# A nanobody against inositol monophosphatase, side chain by side chain

A phenylalanine stands out on one strand of our target, amid the leucines and valines of nearby strands and helices. The protein is inositol monophosphatase from Alphaproteobacteria, possibly just one domain of it, and the binder is a nanobody. Every structure and binding outcome here is computed, and none is measured.

Target sequence: MSKLHLVFGGRVSDPQALDFLEPDKLDVVGIFPDYASAEKAWRAKAQATVDDAQMKYVVVHLHRLLEPALD

Starting nanobody: QVQLVESGGGMVQPGGSLRLSCAASGFTFLNLLDSWVRRAPGKGPEWVSDIDFNGGEKWYADSVKGRFTISRDNAKNTLYLQMNSLKPEDTALYYCARLTLRRGKLIPHWGQGTQVTVSS

Folding the sequences together gives this model.
Amino acid sequence: MSKLHLVFGGRVSDPQALDFLEPDKLDVVGIFPDYASAEKAWRAKAQATVDDAQMKYVVVHLHRLLEPALD
Amino acid sequence: QVQLVESGGGMVQPGGSLRLSCAASGFTFLNLLDSWVRRAPGKGPEWVSDIDFNGGEKWYADSVKGRFTISRDNAKNTLYLQMNSLKPEDTALYYCARLTLRRGKLIPHWGQGTQVTVSS
Repeated sequence: MSKLHLVFGGRVSDPQALDFLEPDKLDVVGIFPDYASAEKAWRAKAQATVDDAQMKYVVVHLHRLLEPALD
Repeated sequence: QVQLVESGGGMVQPGGSLRLSCAASGFTFLNLLDSWVRRAPGKGPEWVSDIDFNGGEKWYADSVKGRFTISRDNAKNTLYLQMNSLKPEDTALYYCARLTLRRGKLIPHWGQGTQVTVSS
């Protein structure tokens, strides 16, 4: 499976936390085929929101979450 | 408890079409992303397509782009995969998955799968 990465973000109560204040308004930036593409998109969003201390963007290893359990 | 149930699989000749459905029920937290993942005989899982919950943006694996279309009917809480121009290499068990967000954690929920067989 490609090493898919998800970039999403939103407003958090604490920049050190992932406790999103407005979960229905999350910004799903995109799904990327590798970490480098995801990091570039993440960095652009982080820079675009640098003046908003409550906006937090994260890179998720989506490929690991989409591996179904073998039962 | 969240339950996802796939349906619509079957046998079809190359070039044919099928529409898969994934009915979701039960309590969920914030829904972030719905996905289709397939597993061919003797192979590991292969990602097929995603659709988000925010704007309905869609993503496809290169192997299915232009042939498959993901969609979702939020009123029916049902995810779809329209599969056109099917090839023998599309033969697999197709799973739907829903990625939810709860207390800062991303939690995948899986269906049991529906079989698609493309054969002459």

Numbering runs sequentially along each chain, without an antibody scheme. Each round makes substitutions in the template, the best nanobody so far, whose binding loops are CDR1, CDR2 and CDR3.

## The hydrophobic face of the strands and helices

What do p.Leu33Ile, p.Leu99Ile and p.Pro108Phe do together? They are predicted to diminish binding. In the template, Leu33 of CDR1 rests on target Ile31 and Leu62, while in CDR3 Leu99 meets target Leu65 and Pro108 grazes it. The variant has no reliable placement, and we cannot single out a culprit, so the template stays.

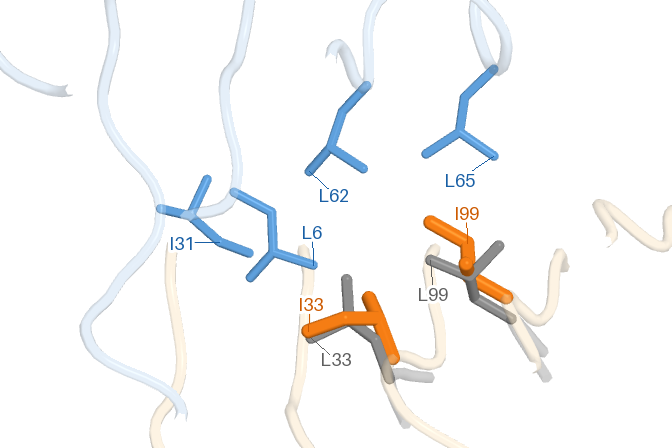
Substitutions p.Leu33Ile and p.Leu99Ile, with old side chains gray, new ones orange, and target Leu6, Ile31, Leu62 and Leu65 blue. In every panel, a dashed line is a polar contact in that particular model; the text goes by what most predictions agree on, which may be fewer bonds.

How does p.Leu106Tyr fare in CDR3? Predicted affinity is far lower. Leu106 nestles against target Phe8, Val60 and Leu65, whereas the tyrosine variant yields no trustworthy complex. A larger ring with a polar hydroxyl probably fits poorly among these oily side chains.

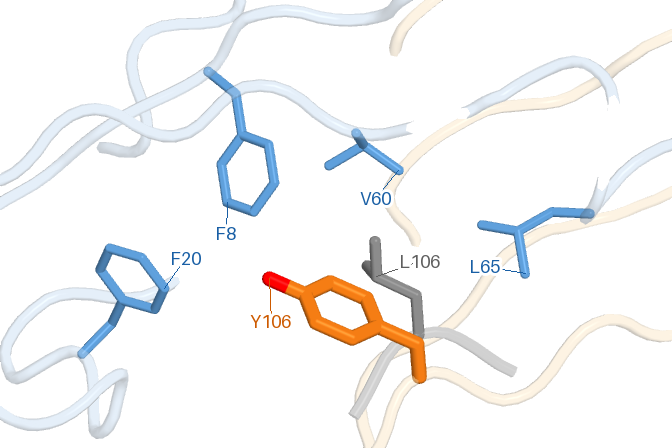
The p.Leu106Tyr variant laid onto the earlier pose, with target Phe8, Phe20, Val60 and Leu65.

What about p.Asp50Gln in CDR2? Computed binding goes down. Asp50 lies against target Ile31, and with glutamine the nanobody cannot be placed confidently. The charge is gone, but a longer, still polar side chain may crowd this hydrophobic surface.

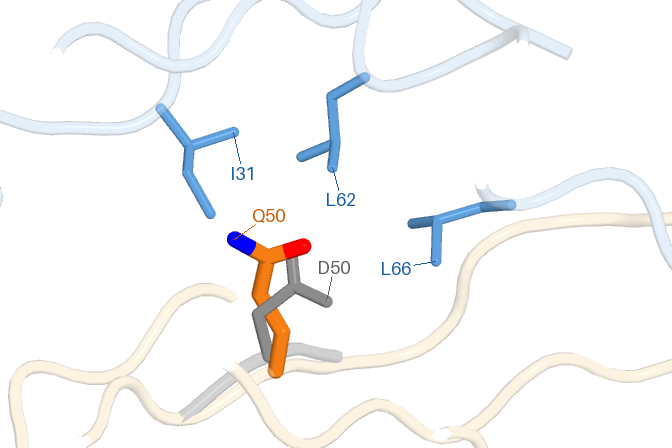
The p.Asp50Gln variant laid onto the earlier pose, with target Ile31, Leu62 and Leu66.

And p.Asp50Gly at the same spot? It is predicted to boost binding, and the variant becomes the template. Glycine makes no lasting contact itself, but the nanobody's Trp47 now reaches target Ile31, its Leu32 meets target Val28, and its Arg39 forms a salt bridge with target Asp71. Taken with the glutamine result, this suggests that clearing out a polar side chain lets the surrounding residues settle closer.

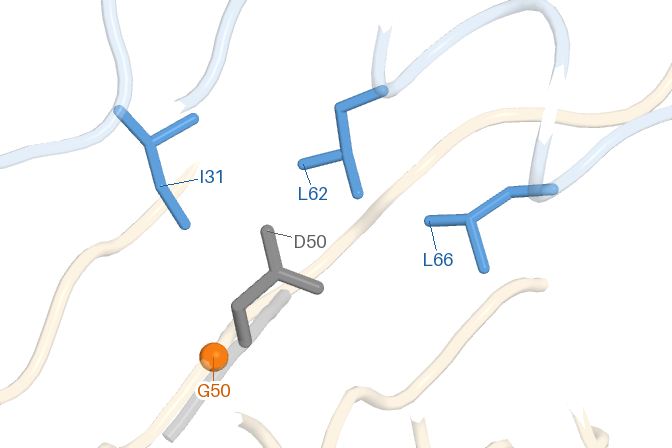
Substitution p.Asp50Gly beside target Ile31, Leu62 and Leu66.

## The target's loop and the strand that follows

What does p.Gly104Ser bring to CDR3? Predicted affinity is about the same. Gly104 only brushes target Leu18 and Asp19, while serine leans on that leucine and hydrogen bonds to its backbone. Such a bond may merely replace one with water, and the template keeps glycine.

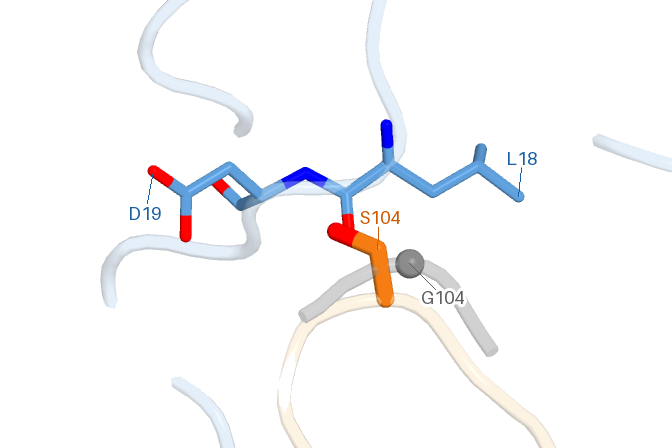
Substitution p.Gly104Ser near target Leu18 and Asp19.

Where do p.Leu30Ser, p.Ser35Thr and p.Pro108Gly take us? Computed binding holds level. Ser30 retains the leucine's contact with target Pro23 and adds a hydrogen bond to target Asp24. Thr35 sits more firmly on target Leu66 than serine does, and Gly108, like proline, skims target Leu65. The nanobody's Tyr95 and Trp110 gain hydrogen bonds to the backbone of target Leu66, but its Arg39 loses the salt bridge. Gains and losses may cancel, and none of these substitutions is kept.

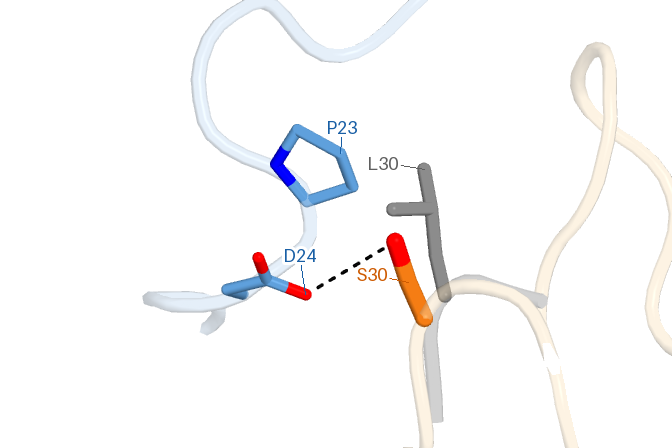
Substitution p.Leu30Ser with target Pro23 and Asp24.

What would you expect from p.Trp59Thr? Predicted affinity is lower. This CDR2 tryptophan spreads over target Val28, Gly30 and Ile31, and threonine holds on to none of them. The nanobody's Leu32 and Leu99 also release target Val28 and Leu65, respectively. A broad ring probably suits the flat stretch that a glycine leaves on a strand.

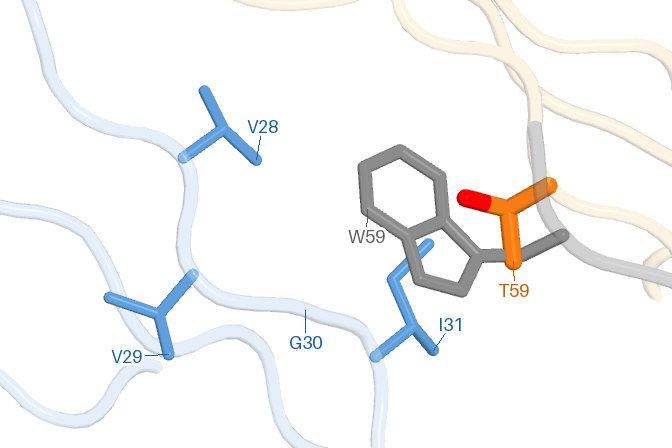
Substitution p.Trp59Thr over target Val28, Val29, Gly30 and Ile31.

How about p.Leu30Asn in CDR1? Computed binding hardly moves, so leucine stays. Either side chain touches target Pro23, and a new contact between the nanobody's Val37 and target Leu66 brings no evident benefit.

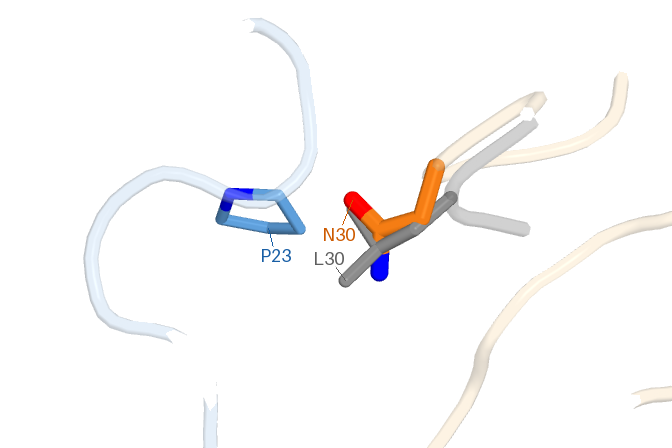
Substitution p.Leu30Asn next to target Pro23.

What follows from combining p.Leu33Lys, p.Arg103Thr and p.Gly104Ala? The set is predicted to diminish binding sharply, and no dependable complex emerges. Arg103 and Gly104 only graze the target's loop around Asp19, whereas Leu33 sits on target Ile31 and Leu62. Burying a charged lysine there is a plausible cause, although this round does not isolate it.

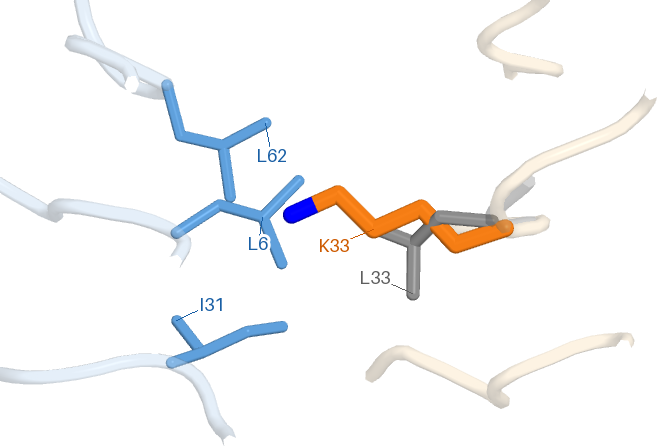
Substitution p.Leu33Lys, with the variant laid onto the earlier pose, among target Leu6, Ile31 and Leu62.

What does p.Arg103Lys do alone? It leaves predicted affinity essentially unchanged and is not adopted. Arginine scarcely reaches target Asp19, and lysine, also positive, finds no steady partner, so there seems little to lose.

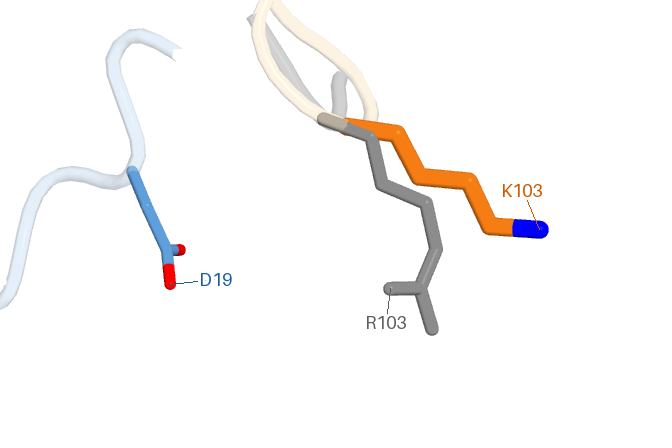
Substitution p.Arg103Lys near target Asp19.

Which way does p.Leu30Ile go? Computed binding goes up, and Ile30 joins Gly50 in the template. Both isomers rest on target Pro23, so the contacts do not explain the gain.

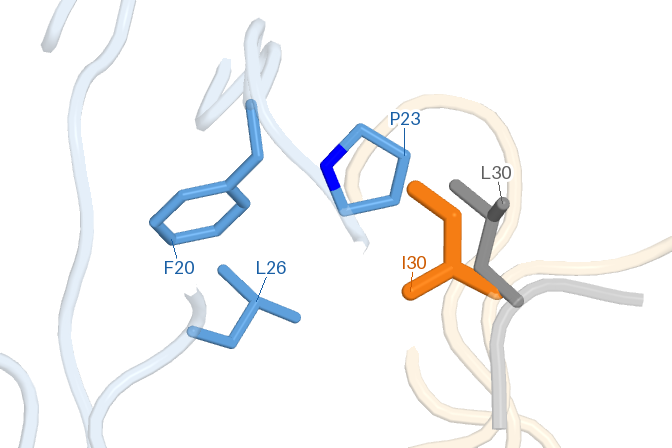
Substitution p.Leu30Ile with target Phe20, Pro23 and Leu26.

## Around the target's Phe8 and Leu26

What happens with p.Leu106Ile? Predicted affinity stays about level, and the template is unchanged. Isoleucine keeps the leucine's partners, target Phe8, Val60 and Leu65. Nearby, the nanobody's Leu32 trades target Leu26 and Val28 for target Leu6, and its Asn54 gains a hydrogen bond to the backbone of target Asp24. The patch that disfavors tyrosine apparently accepts either aliphatic shape.

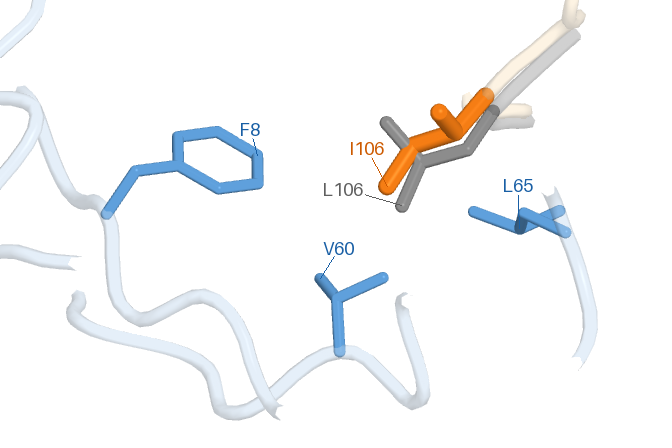
Substitution p.Leu106Ile against target Phe8, Val60 and Leu65.

And if p.Phe53His and p.Glu57Asn accompany p.Leu106Ile? Predicted affinity is higher, and all three enter the template. Where Phe53 has no stable contact, His53 lies against target Asp24 and hydrogen bonds to the backbone of target Leu26, a role the nanobody's Asn54 gives up. Asn57, like glutamate, just brushes target Val28, and Ile106 keeps the same partners.

The nanobody's Leu32 shifts as in the previous round, while its Trp47 gains target Leu66 and its Leu101 gains target Phe8. Since p.Leu106Ile alone is neutral, the CDR2 substitutions probably contribute, but neither can claim the credit individually.

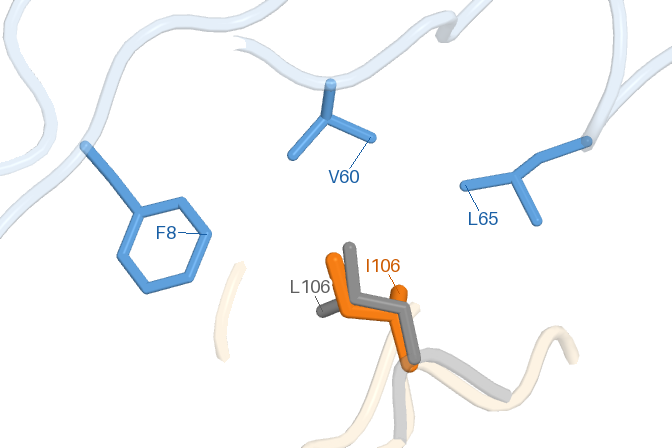
Substitution p.Leu106Ile in this variant, with target Phe8, Val60 and Leu65.

How does the interface respond to p.Leu32Phe? Computed binding goes down. Leu32 touches target Leu6 and Phe8, and the ring extends that reach to target Leu26 and Val28. However, the nanobody's His53 loses both its contact with target Asp24 and its backbone hydrogen bond. The added bulk may displace a more useful neighbor.

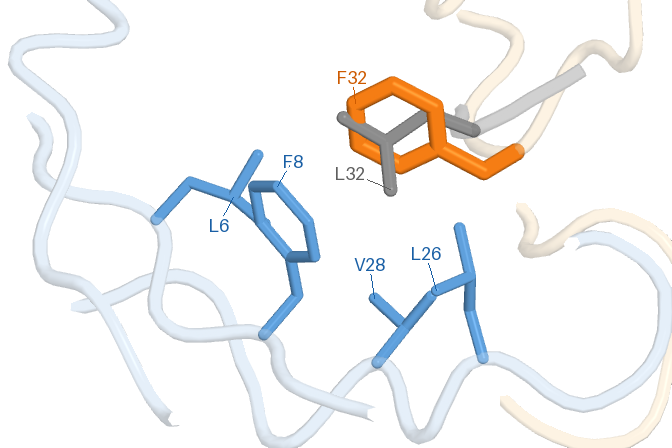
Substitution p.Leu32Phe among target Leu6, Phe8, Leu26 and Val28.

What is your guess for p.Ile30Asn? Predicted affinity is much the same, and isoleucine remains. The contact with target Pro23 survives. Asparagine has now roughly matched both leucine and isoleucine, in different templates, which cautions against reading a need for hydrophobicity into this position.

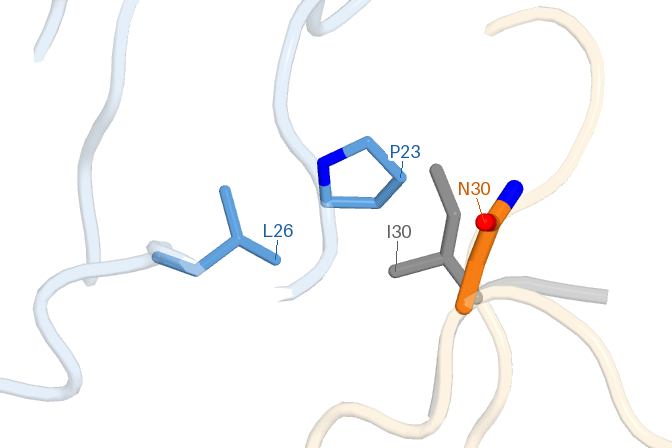
Substitution p.Ile30Asn beside target Pro23 and Leu26.

What comes of p.Ile30Leu, p.His53Ile and p.Ile107Pro together? Computed binding goes down steeply, with no credible placement of the nanobody. In the template, Ile30 meets target Pro23, His53 bonds to the backbone of target Leu26, and Ile107 has no regular partner. An isoleucine side chain cannot make that bond, and proline may distort CDR3, but the effects cannot be separated.

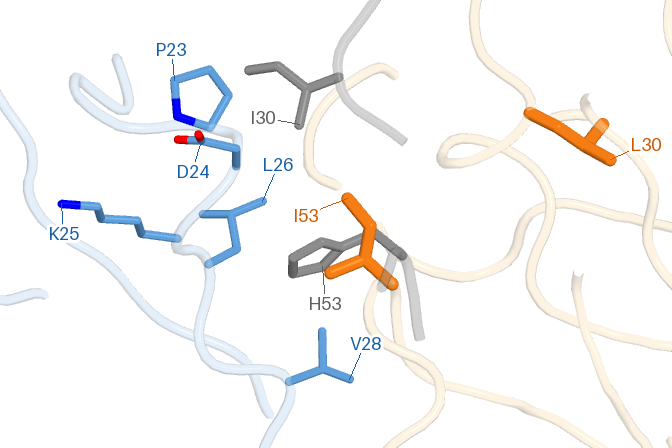
Substitutions p.His53Ile and p.Ile30Leu, with the variant laid onto the earlier pose, near target Pro23, Asp24 and Leu26.

## The center and the rim

What does p.Leu33Tyr do? It is predicted to diminish binding greatly. Tyrosine keeps target Ile31 but exchanges target Leu62 for target Leu6, which the nanobody's Leu32 then loses. Leucine seems better sized to span strand and helix, a reading consistent with the earlier variants carrying isoleucine or lysine here.

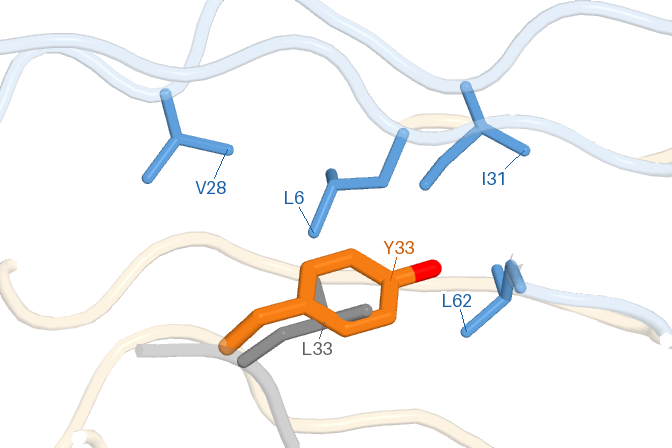
Substitution p.Leu33Tyr with target Leu6, Val28, Ile31 and Leu62.

Where does p.Ile107His leave us? Computed binding is effectively unchanged, and the template stands. Neither side chain engages the target consistently, which probably explains the tolerance.

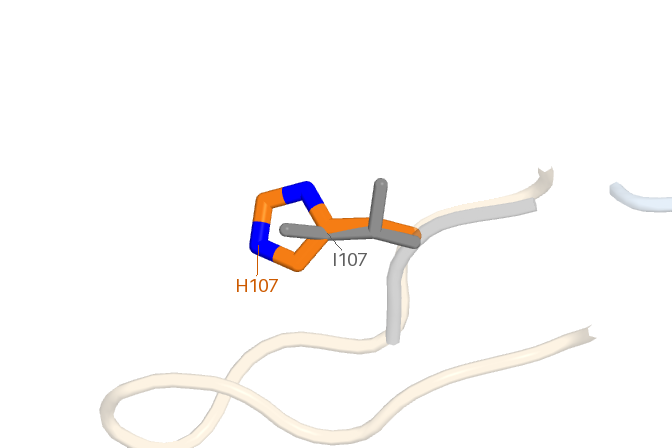
Substitution p.Ile107His, with no target residue close enough to draw.

How do p.Asp52Pro, p.Leu101Thr and p.Gly104Asp fare as a group? Predicted affinity is lower, so they are set aside. Pro52 preserves the aspartate's contact with target Val28, and Asp104, like glycine, only skims the target's loop. Leu101 presses on target Phe8 and Phe20, whereas threonine merely grazes target Phe20 and Leu26. Losing that hydrophobic cover may be the cost, though the substitution is never tested alone.

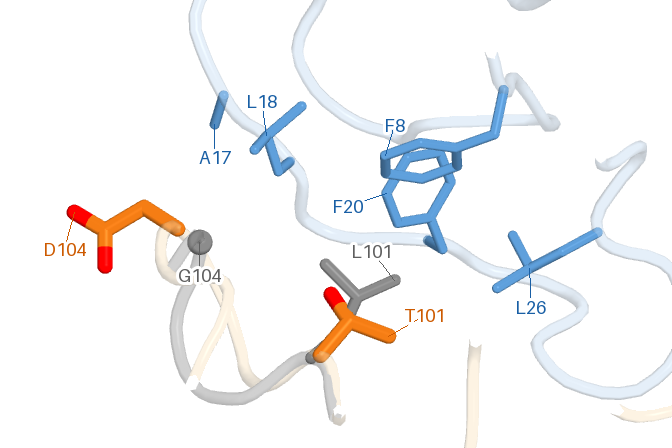
Substitutions p.Leu101Thr and p.Gly104Asp with target Phe8, Ala17, Leu18, Phe20 and Leu26.

## The whole interface

The best design overall carries p.Leu30Ile, p.Asp50Gly, p.Phe53His, p.Glu57Asn and p.Leu106Ile. Its predicted affinity is far higher than that of the starting nanobody, and its interface is modelled with moderate confidence.

Final nanobody: QVQLVESGGGMVQPGGSLRLSCAASGFTFINLLDSWVRRAPGKGPEWVSGIDHNGGNKWYADSVKGRFTISRDNAKNTLYLQMNSLKPEDTALYYCARLTLRRGKIIPHWGQGTQVTVSS

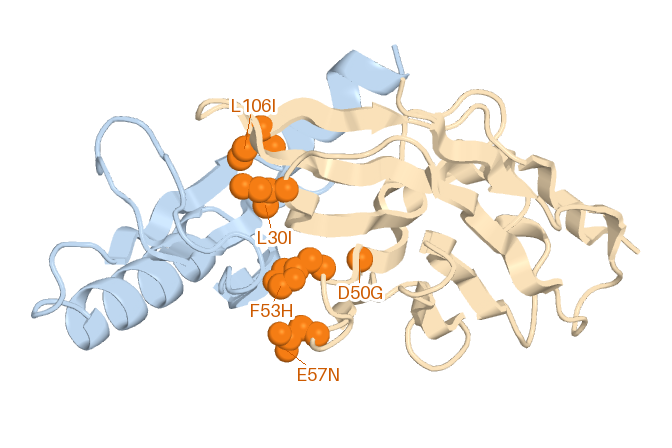
The final complex, with the target pale blue, the nanobody pale orange and side chains that differ from the start as orange spheres.

So what does this target want? The predictions favor medium-sized aliphatic side chains over its hydrophobic face: Leu32, Leu101 and leucine or isoleucine at 106 around target Phe8, Leu33 between target Ile31 and Leu62, and Leu99 on target Leu65. They favor the broad ring of Trp59 over target Gly30, and glycine at nanobody position 50, with framework Trp47 reaching target Ile31.

At the edges, the best model has Ile30 on target Pro23, His53 bonded to the backbone of target Leu26, and Arg39 paired with target Asp71. Nanobody positions 103, 104 and 107 tolerate the single substitutions tried there. The predictions argue against aromatic bulk at nanobody positions 32, 33 and 106, a polar side chain at 50 and a small one at 59. Less certainly, they disfavor a charge at 33 or a small polar residue at 101. Extra hydrogen bonds at the rim do not by themselves ensure higher predicted affinity.